A helix glutamate, its side chain and backbone both within reach of the binder, is the landmark of this site on a bacterial nucleotidyltransferase domain-containing protein. The binder is a 120-residue nanobody. All structures and outcomes here are computed predictions, and none comes from an assay.

Target: MIKKNENPSNGLSQDDKESIVRILLEQKTIEKILLFGSRARKDYKSTSDIDIAIVDAQWTDRDINLAKDALEEKIKTPLKIDLVNYHGLKNERLKQHILGDGQVLYDSRKNP

Starting nanobody: QVQLQESGGGLVQPGGSLRLSCAASGSISSFISMGWYRQTPGNQRELVATITSRGRTNYADSLKGRFTISRENAENTVYLQMNSLKPEDTAIYYCKYLKFGSSGRPESYWGQGTQVTVSS

Predicted structure:
Amino acid sequence: MIKKNENPSNGLSQDDKESIVRILLEQKTIEKILLFGSRARKDYKSTSDIDIAIVDAQWTDRDINLAKDALEEKIKTPLKIDLVNYHGLKNERLKQHILGDGQVLYDSRKNP
Amino acid sequence: QVQLQESGGGLVQPGGSLRLSCAASGSISSFISMGWYRQTPGNQRELVATITSRGRTNYADSLKGRFTISRENAENTVYLQMNSLKPEDTAIYYCKYLKFGSSGRPESYWGQGTQVTVSS
Repeated sequence: MIKKNENPSNGLSQDDKESIVRILLEQKTIEKILLFGSRARKDYKSTSDIDIAIVDAQWTDRDINLAKDALEEKIKTPLKIDLVNYHGLKNERLKQHILGDGQVLYDSRKNP
Repeated sequence: QVQLQESGGGLVQPGGSLRLSCAASGSISSFISMGWYRQTPGNQRELVATITSRGRTNYADSLKGRFTISRENAENTVYLQMNSLKPEDTAIYYCKYLKFGSSGRPESYWGQGTQVTVSS
């Protein structure tokens, strides 16, 4: 039997992580992708949303909307994925929490 | 495991044009995107243009439509057409290839760089 392979620190399966990262990178180059919210804080339920922040100064609101559409079309998980533009956020407390609690899903500066 | 062969750099006068090319070979399956970056002494590499596996192109805002990226799928080659060149475009231009590796993680490969010099 194959066990469900979820990351215990956030409840995200490796397959879901890889799908999210692949779909986003196929839209446009990205400096960093962070998981935030309840899953990053380790107070999530199995039904909690997947909260994703794009950290890249070149991303626009249009890029976010196109990426949301691509995720909705292609992702297999029934969970809702919320996608935000980190540099476009006005709430400074939220931005600090994203950086402080966020878990890295992708970092373009990591090898090579 | 991916080899990139860059060409097309050189010396050109202001207002001139150059076309860079980058051919990818080796383990090129699971392609995500290719692109061009440039670097001047003392500065970080900066994005110039990318093209994804789905043909979507993206450009740095500072280029103001002077550069065009295109891809020849059958030969795994990307081109950067650079028009209306300015002295500020002087830099080493690097090709980047992004793929998903067998580990399920994105892997980047870089070319050796080709010098573009815009000078009267």

Numbering is sequential along each chain and follows no antibody scheme. The glutamate is target E26, near helix residues V21, R22 and L25 and loop residues K28 and T29. Each step changes the nanobody and is compared with the reference, the best design so far.

## Step 1: positions 31, 33 and 98

With F to I at position 31, S to A at 33 and L to D at 98, the design ranks far worse, and no reliable pose emerges. Of these residues only L98 reaches the target, grazing its L25 and Y106. A charge may suit that nonpolar spot badly, but the changes cannot be separated.

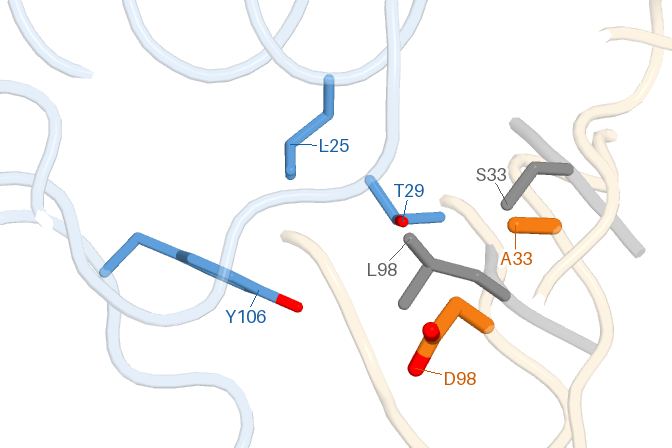
L to D at 98 and S to A at 33 near target L25, T29 and Y106, with old side chains gray, new ones orange and target residues blue. In every panel, a dashed line is a polar contact in that particular model; some don't hold up in repeat predictions, and the text doesn't count them.

## Step 2: position 53

S to F at position 53 gives a large predicted loss. The serine just brushes target E26, and with phenylalanine the complex cannot be modelled confidently. There may be too little room for a ring.

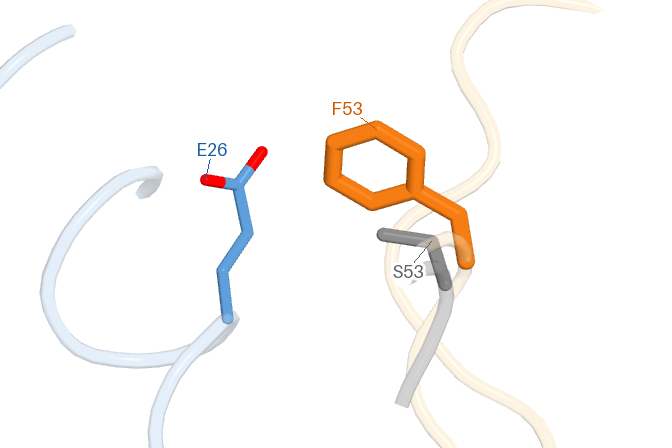
S to F at 53 beside target E26.

## Step 3: position 54

R to I at position 54 makes a far better predicted binder, which becomes the reference. The arginine in CDR2 holds a positive charge near target K74, whereas isoleucine rests against target E26. The gain plausibly combines relief of repulsion with packing, since a glutamate's carbon stem offers nonpolar surface.

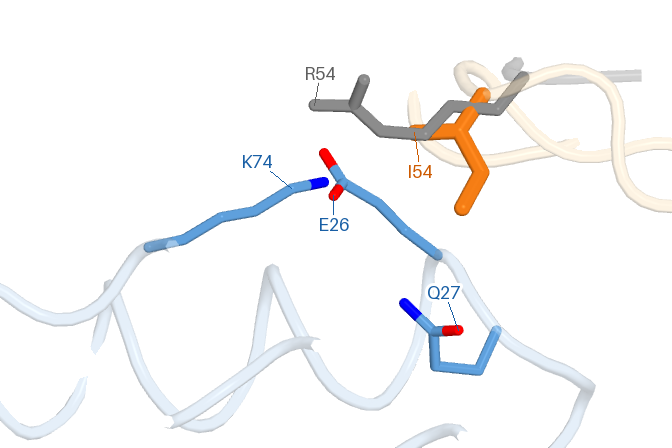
R to I at 54 with target E26, Q27 and K74.

## Step 4: position 32

After I to F at position 32, the modelled interface deteriorates sharply. Both CDR1 side chains lie against target L25, but binder F100 now loses target E18. The larger ring may nudge neighbouring CDR3 out of place.

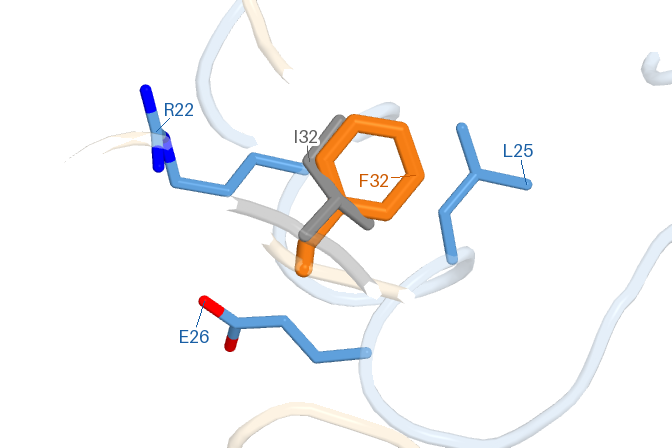
I to F at 32 with target R22, L25 and E26.

## Step 5: positions 56 and 100

Combining R to T at position 56 with F to Q at 100 ranks far worse. Threonine keeps the contact with target Q27, and binder I32 picks up target E26. Glutamine hydrogen-bonds to target R22 but gives up the ring's contacts with E18 and V21. Lost nonpolar coverage is a possible cause, though position 56 may contribute.

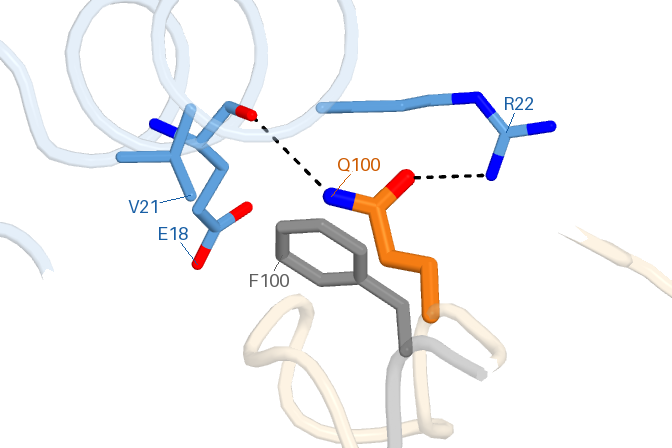
F to Q at 100 with target E18, V21 and R22.

## Step 6: position 54

I to T at position 54 is predicted to bind worse. Threonine still meets target E26 and adds a hydrogen bond to its backbone. Neither residue repels target K74, so isoleucine's larger nonpolar surface seems worth more than that bond.

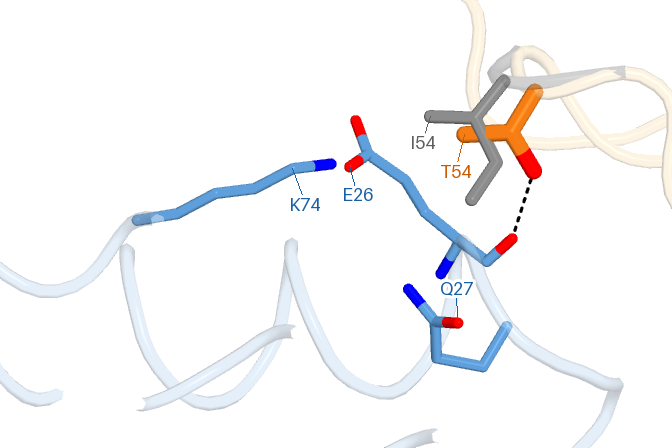
I to T at 54 with target E26, Q27 and K74.

## Step 7: positions 31, 98 and 104

F to M at position 31, L to I at 98 and G to E at 104 together make a much poorer predicted binder. Faint contacts disappear between position 31 and target R22, and between 98 and target L25. The new glutamate hydrogen-bonds to target Q14 but presses against target E18, where like charges may outweigh the bond.

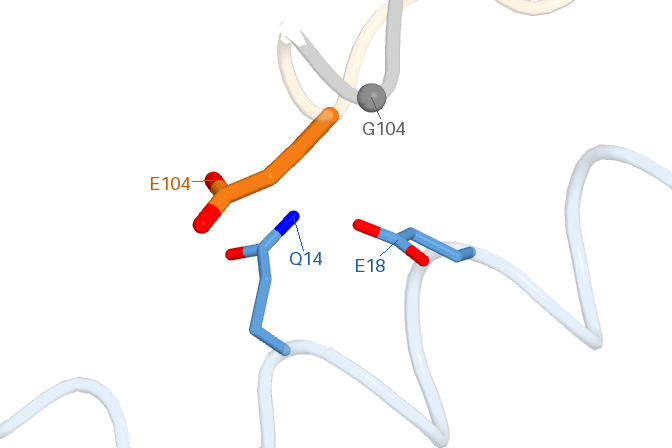
G to E at 104 with target Q14 and E18.

## Step 8: position 106

A large predicted loss follows P to E at position 106. The CDR3 proline sits against target L25 and Y106. Glutamate keeps Y106 and gains a backbone hydrogen bond to target N111, but leaves L25, while binder F100 loses target E18. Proline probably supplies both nonpolar contact and loop stiffness.

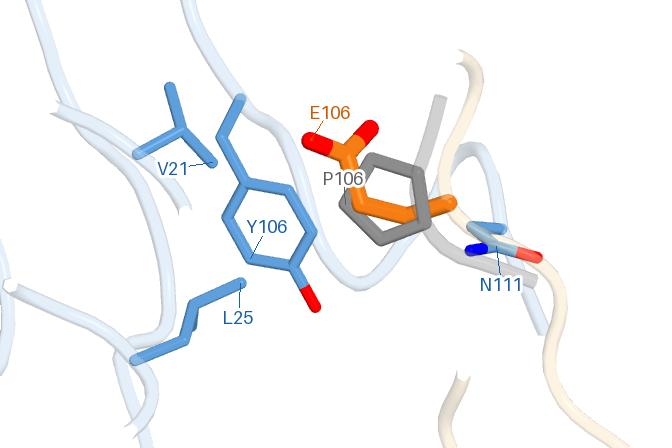
P to E at 106 with target V21, L25, Y106 and N111.

## Step 9: positions 30, 52 and 56

The design with S to D at position 30, T to N at 52 and R to L at 56 ranks far worse and has no dependable pose. In the reference, S30 skims target R22, T52 lies against target E26 and hydrogen-bonds to its backbone, and R56 meets target Q27. Disturbing T52 is one explanation among several.

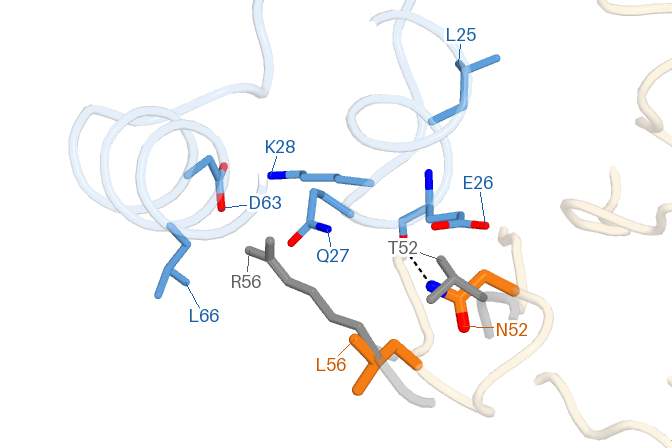
T to N at 52 and R to L at 56 near target E26, Q27 and L66.

## Step 10: position 52

T to P at position 52, alone, is predicted to bind much worse, again without a trustworthy pose. Proline has neither a hydroxyl nor a backbone NH to donate to the backbone of target E26. It may also distort CDR2.

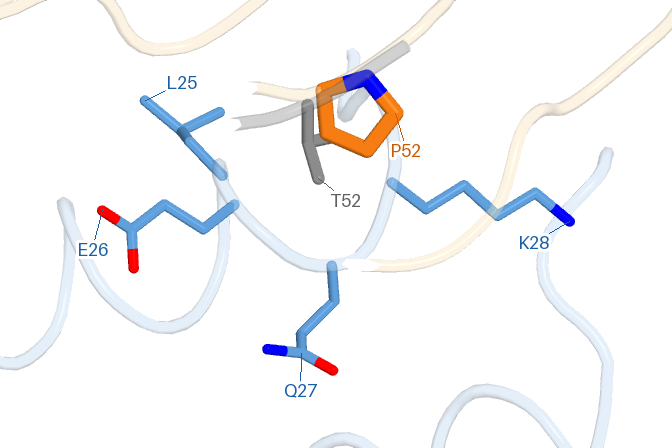
T to P at 52 with target L25, E26, Q27 and K28.

## Step 11: positions 32, 50 and 58

With I to K at position 32, T to Q at 50 and N to W at 58, the modelled interface deteriorates greatly. Lysine abandons target L25, glutamine adds a hydrogen bond to the backbone of target T29, and tryptophan stays against target K28.

Elsewhere, binder F31 gains target E26, F100 trades target E18 for L25, and R56 leaves target Q27. This reshuffling suggests a shifted binder, perhaps from losing I32's nonpolar contact.

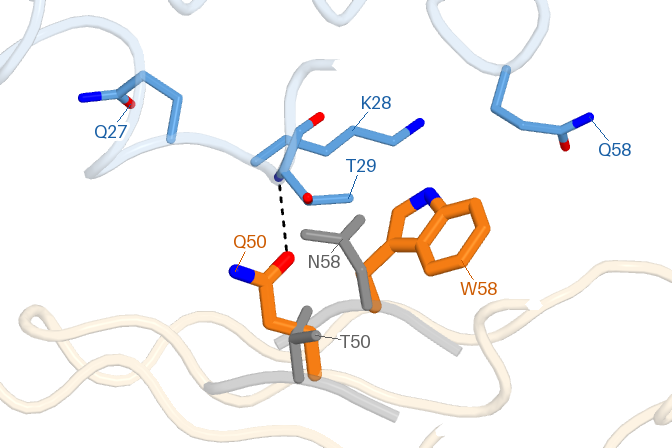
N to W at 58 and T to Q at 50 near target Q27, K28 and T29.

## Step 12: positions 58 and 105

N to Q at position 58 plus R to Y at 105 ranks better, and both changes are carried forward. The longer glutamine keeps target K28 and reaches T29, hydrogen-bonding to its side chain and backbone. Where arginine has no lasting contact, tyrosine leans on target Y106 and hydrogen-bonds to the backbone of target D107.

Binder S108 also gains a backbone hydrogen bond to target N111, while R56 loses target Q27. Either change, or both, could account for the gain.

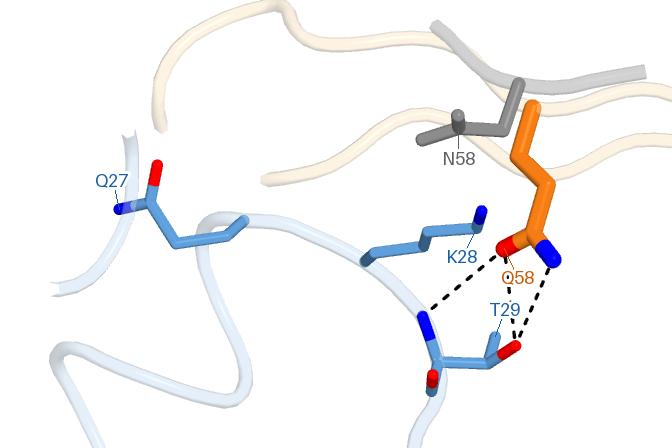
N to Q at 58 with target Q27, K28 and T29.

## Step 13: positions 54, 100 and 108

I to Y at position 54, F to N at 100 and S to N at 108 produce a far poorer predicted binder whose placement is uncertain. The replaced residues contact target E26, the E18/V21/R22 patch and N111, respectively. Altering two nonpolar contacts at once may be too much.

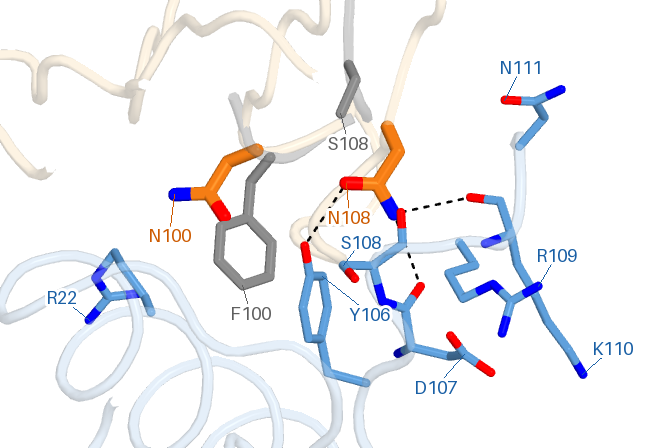
S to N at 108 and F to N at 100 with target R22, Y106 and N111.

## Step 14: positions 28, 30 and 100

I to T at position 28, S to G at 30 and F to M at 100 bring a predicted gain and form the new reference. Neither new CDR1 residue holds a target contact. Methionine keeps target V21 and R22 but releases E18.

Meanwhile, binder I32 gains target E26, R56 regains Q27, and L98 settles against L25. A flexible nonpolar side chain may let the binder seat more closely, although the CDR1 changes could act indirectly.

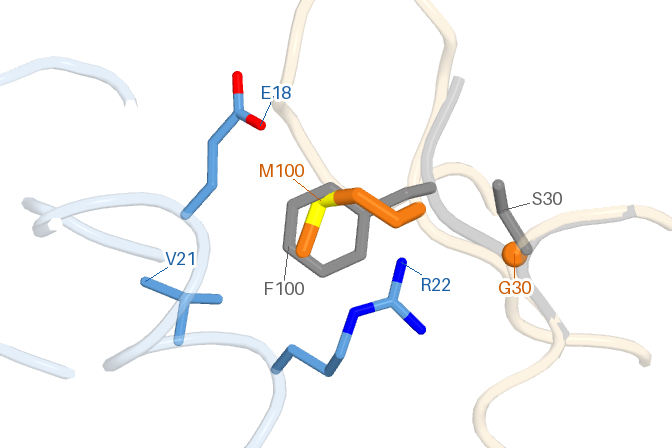
F to M at 100 and S to G at 30 near target E18, V21 and R22.

## Step 15: position 56

R to Y at position 56 ranks about level, so arginine stays. It hydrogen-bonds to target Q27 and lies against Q27 and L66, while tyrosine keeps only the Q27 packing. The extra contacts apparently add little, or the ring compensates.

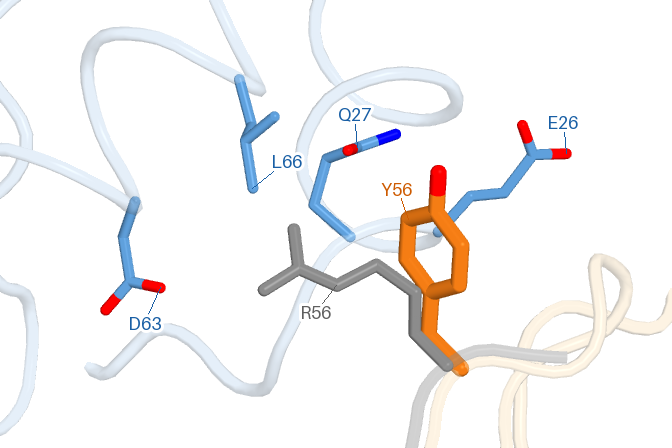
R to Y at 56 with target E26, Q27, D63 and L66.

## Step 16: positions 54, 100 and 107

Changing I to H at position 54, M to Y at 100 and E to L at 107 causes a large predicted loss. Histidine still meets target E26, and leucine firms up a faint contact with target N111. Tyrosine hydrogen-bonds to the backbone of target R22 but loses V21.

Binder T52 and S53 both lose their hydrogen bonds to target E26, and binder Q58 no longer packs against target T29. CDR2 appears to loosen, though no single change can be blamed.

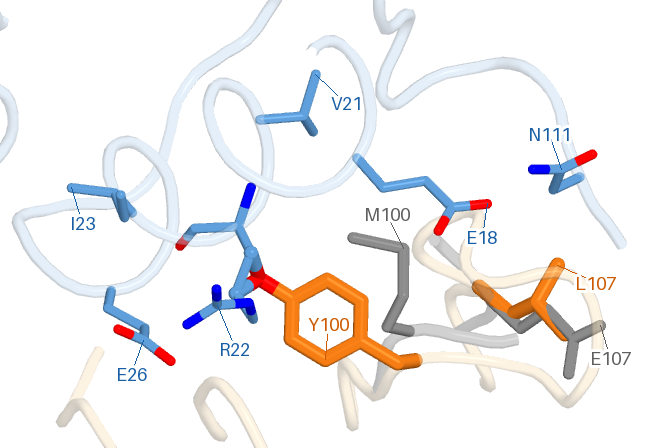
M to Y at 100 and E to L at 107 with target V21, R22, E26 and N111.

## Step 17: positions 58 and 100

Q to N at position 58 and M to F at 100, both returns to starting residues, rank worse. Asparagine keeps target K28 but loses T29. Phenylalanine recovers target E18, while binder I32 and S53 lose their packing and hydrogen bond, respectively, with target E26. This supports glutamine and methionine as a pair without separating them.

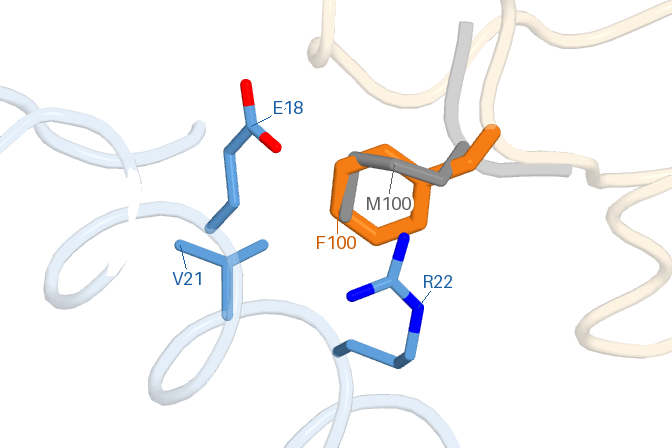
M to F at 100 with target E18, V21 and R22.

## Step 18: positions 98, 103 and 108

L to Q at position 98, S to R at 103 and S to N at 108 leave predicted binding about unchanged, and the reference stands. Glutamine swaps packing against target L25 for a hydrogen bond to target Y106, which binder Y105 no longer leans on. Position 103 stays marginal near target Q14 and E18, as does 108 near N111 and now P112. Gains and losses may cancel.

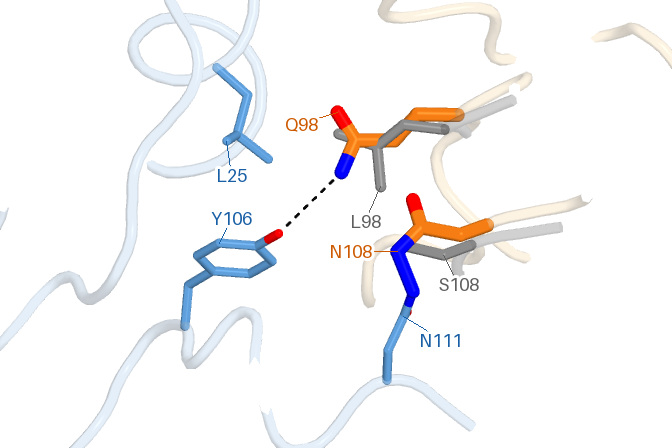
L to Q at 98 and S to N at 108 with target L25, Y106 and N111.

## Step 19: positions 53, 104 and 105

S to P at position 53, G to P at 104 and Y to S at 105 are predicted to bind far worse. P53 loses the hydrogen bond to target E26, and position 104 still only grazes target Q14 and E18. S105 forfeits tyrosine's contacts with target Y106, D107 and K110.

Binder I54 and L98 also lose target E26 and L25, respectively, and a new hydrogen bond from binder W110 to the backbone of target P112 does not compensate. Both the missing ring and the constraints of proline could matter.

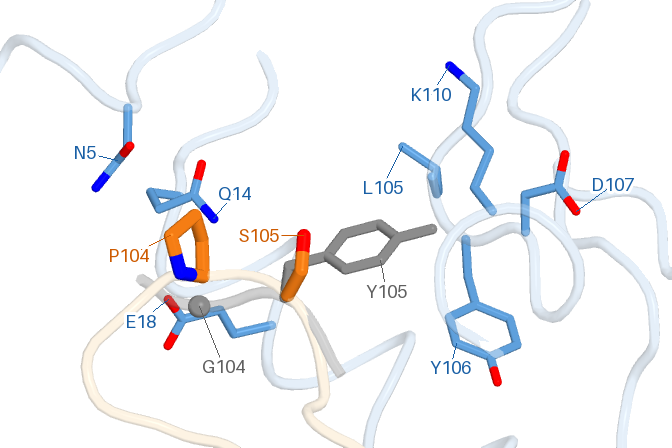
Y to S at 105 and G to P at 104 with target Q14, E18, Y106, D107 and K110.

## The resulting design

The best design overall comes from step 14 and carries T28, G30, I54, Q58, M100 and Y105. It ranks far better than the start, with a confidently predicted interface.

Final nanobody: QVQLQESGGGLVQPGGSLRLSCAASGSTSGFISMGWYRQTPGNQRELVATITSIGRTQYADSLKGRFTISRENAENTVYLQMNSLKPEDTAIYYCKYLKMGSSGYPESYWGQGTQVTVSS

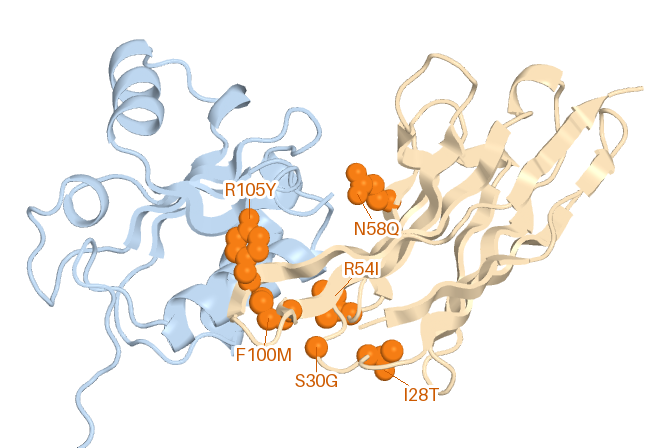
The final complex, target pale blue and binder pale orange, with side chains that differ from the start as orange spheres.

Around target E26, the predictions favor a close-fitting CDR2, with small hydrogen-bonding residues at binder positions 52 and 53 and nonpolar isoleucine at 54. Across target V21, R22 and L25, they favor the nonpolar side chains of binder I32, M100 and P106. Binder Q58 reaches target T29, and binder Y105 engages target Y106 and D107, though the evidence for these two and M100 comes from combined changes. Position 56 accepts tyrosine, and 98 tolerates glutamine in one combination.

The predictions argue against positive charge near target K74, phenylalanine at binder positions 32 or 53, proline at 52, glutamate at 106 and, less certainly, negative charge beside target E18. They also disfavor giving up nonpolar contact for an extra hydrogen bond, a trade that repeatedly accompanies poorer modelled interfaces here.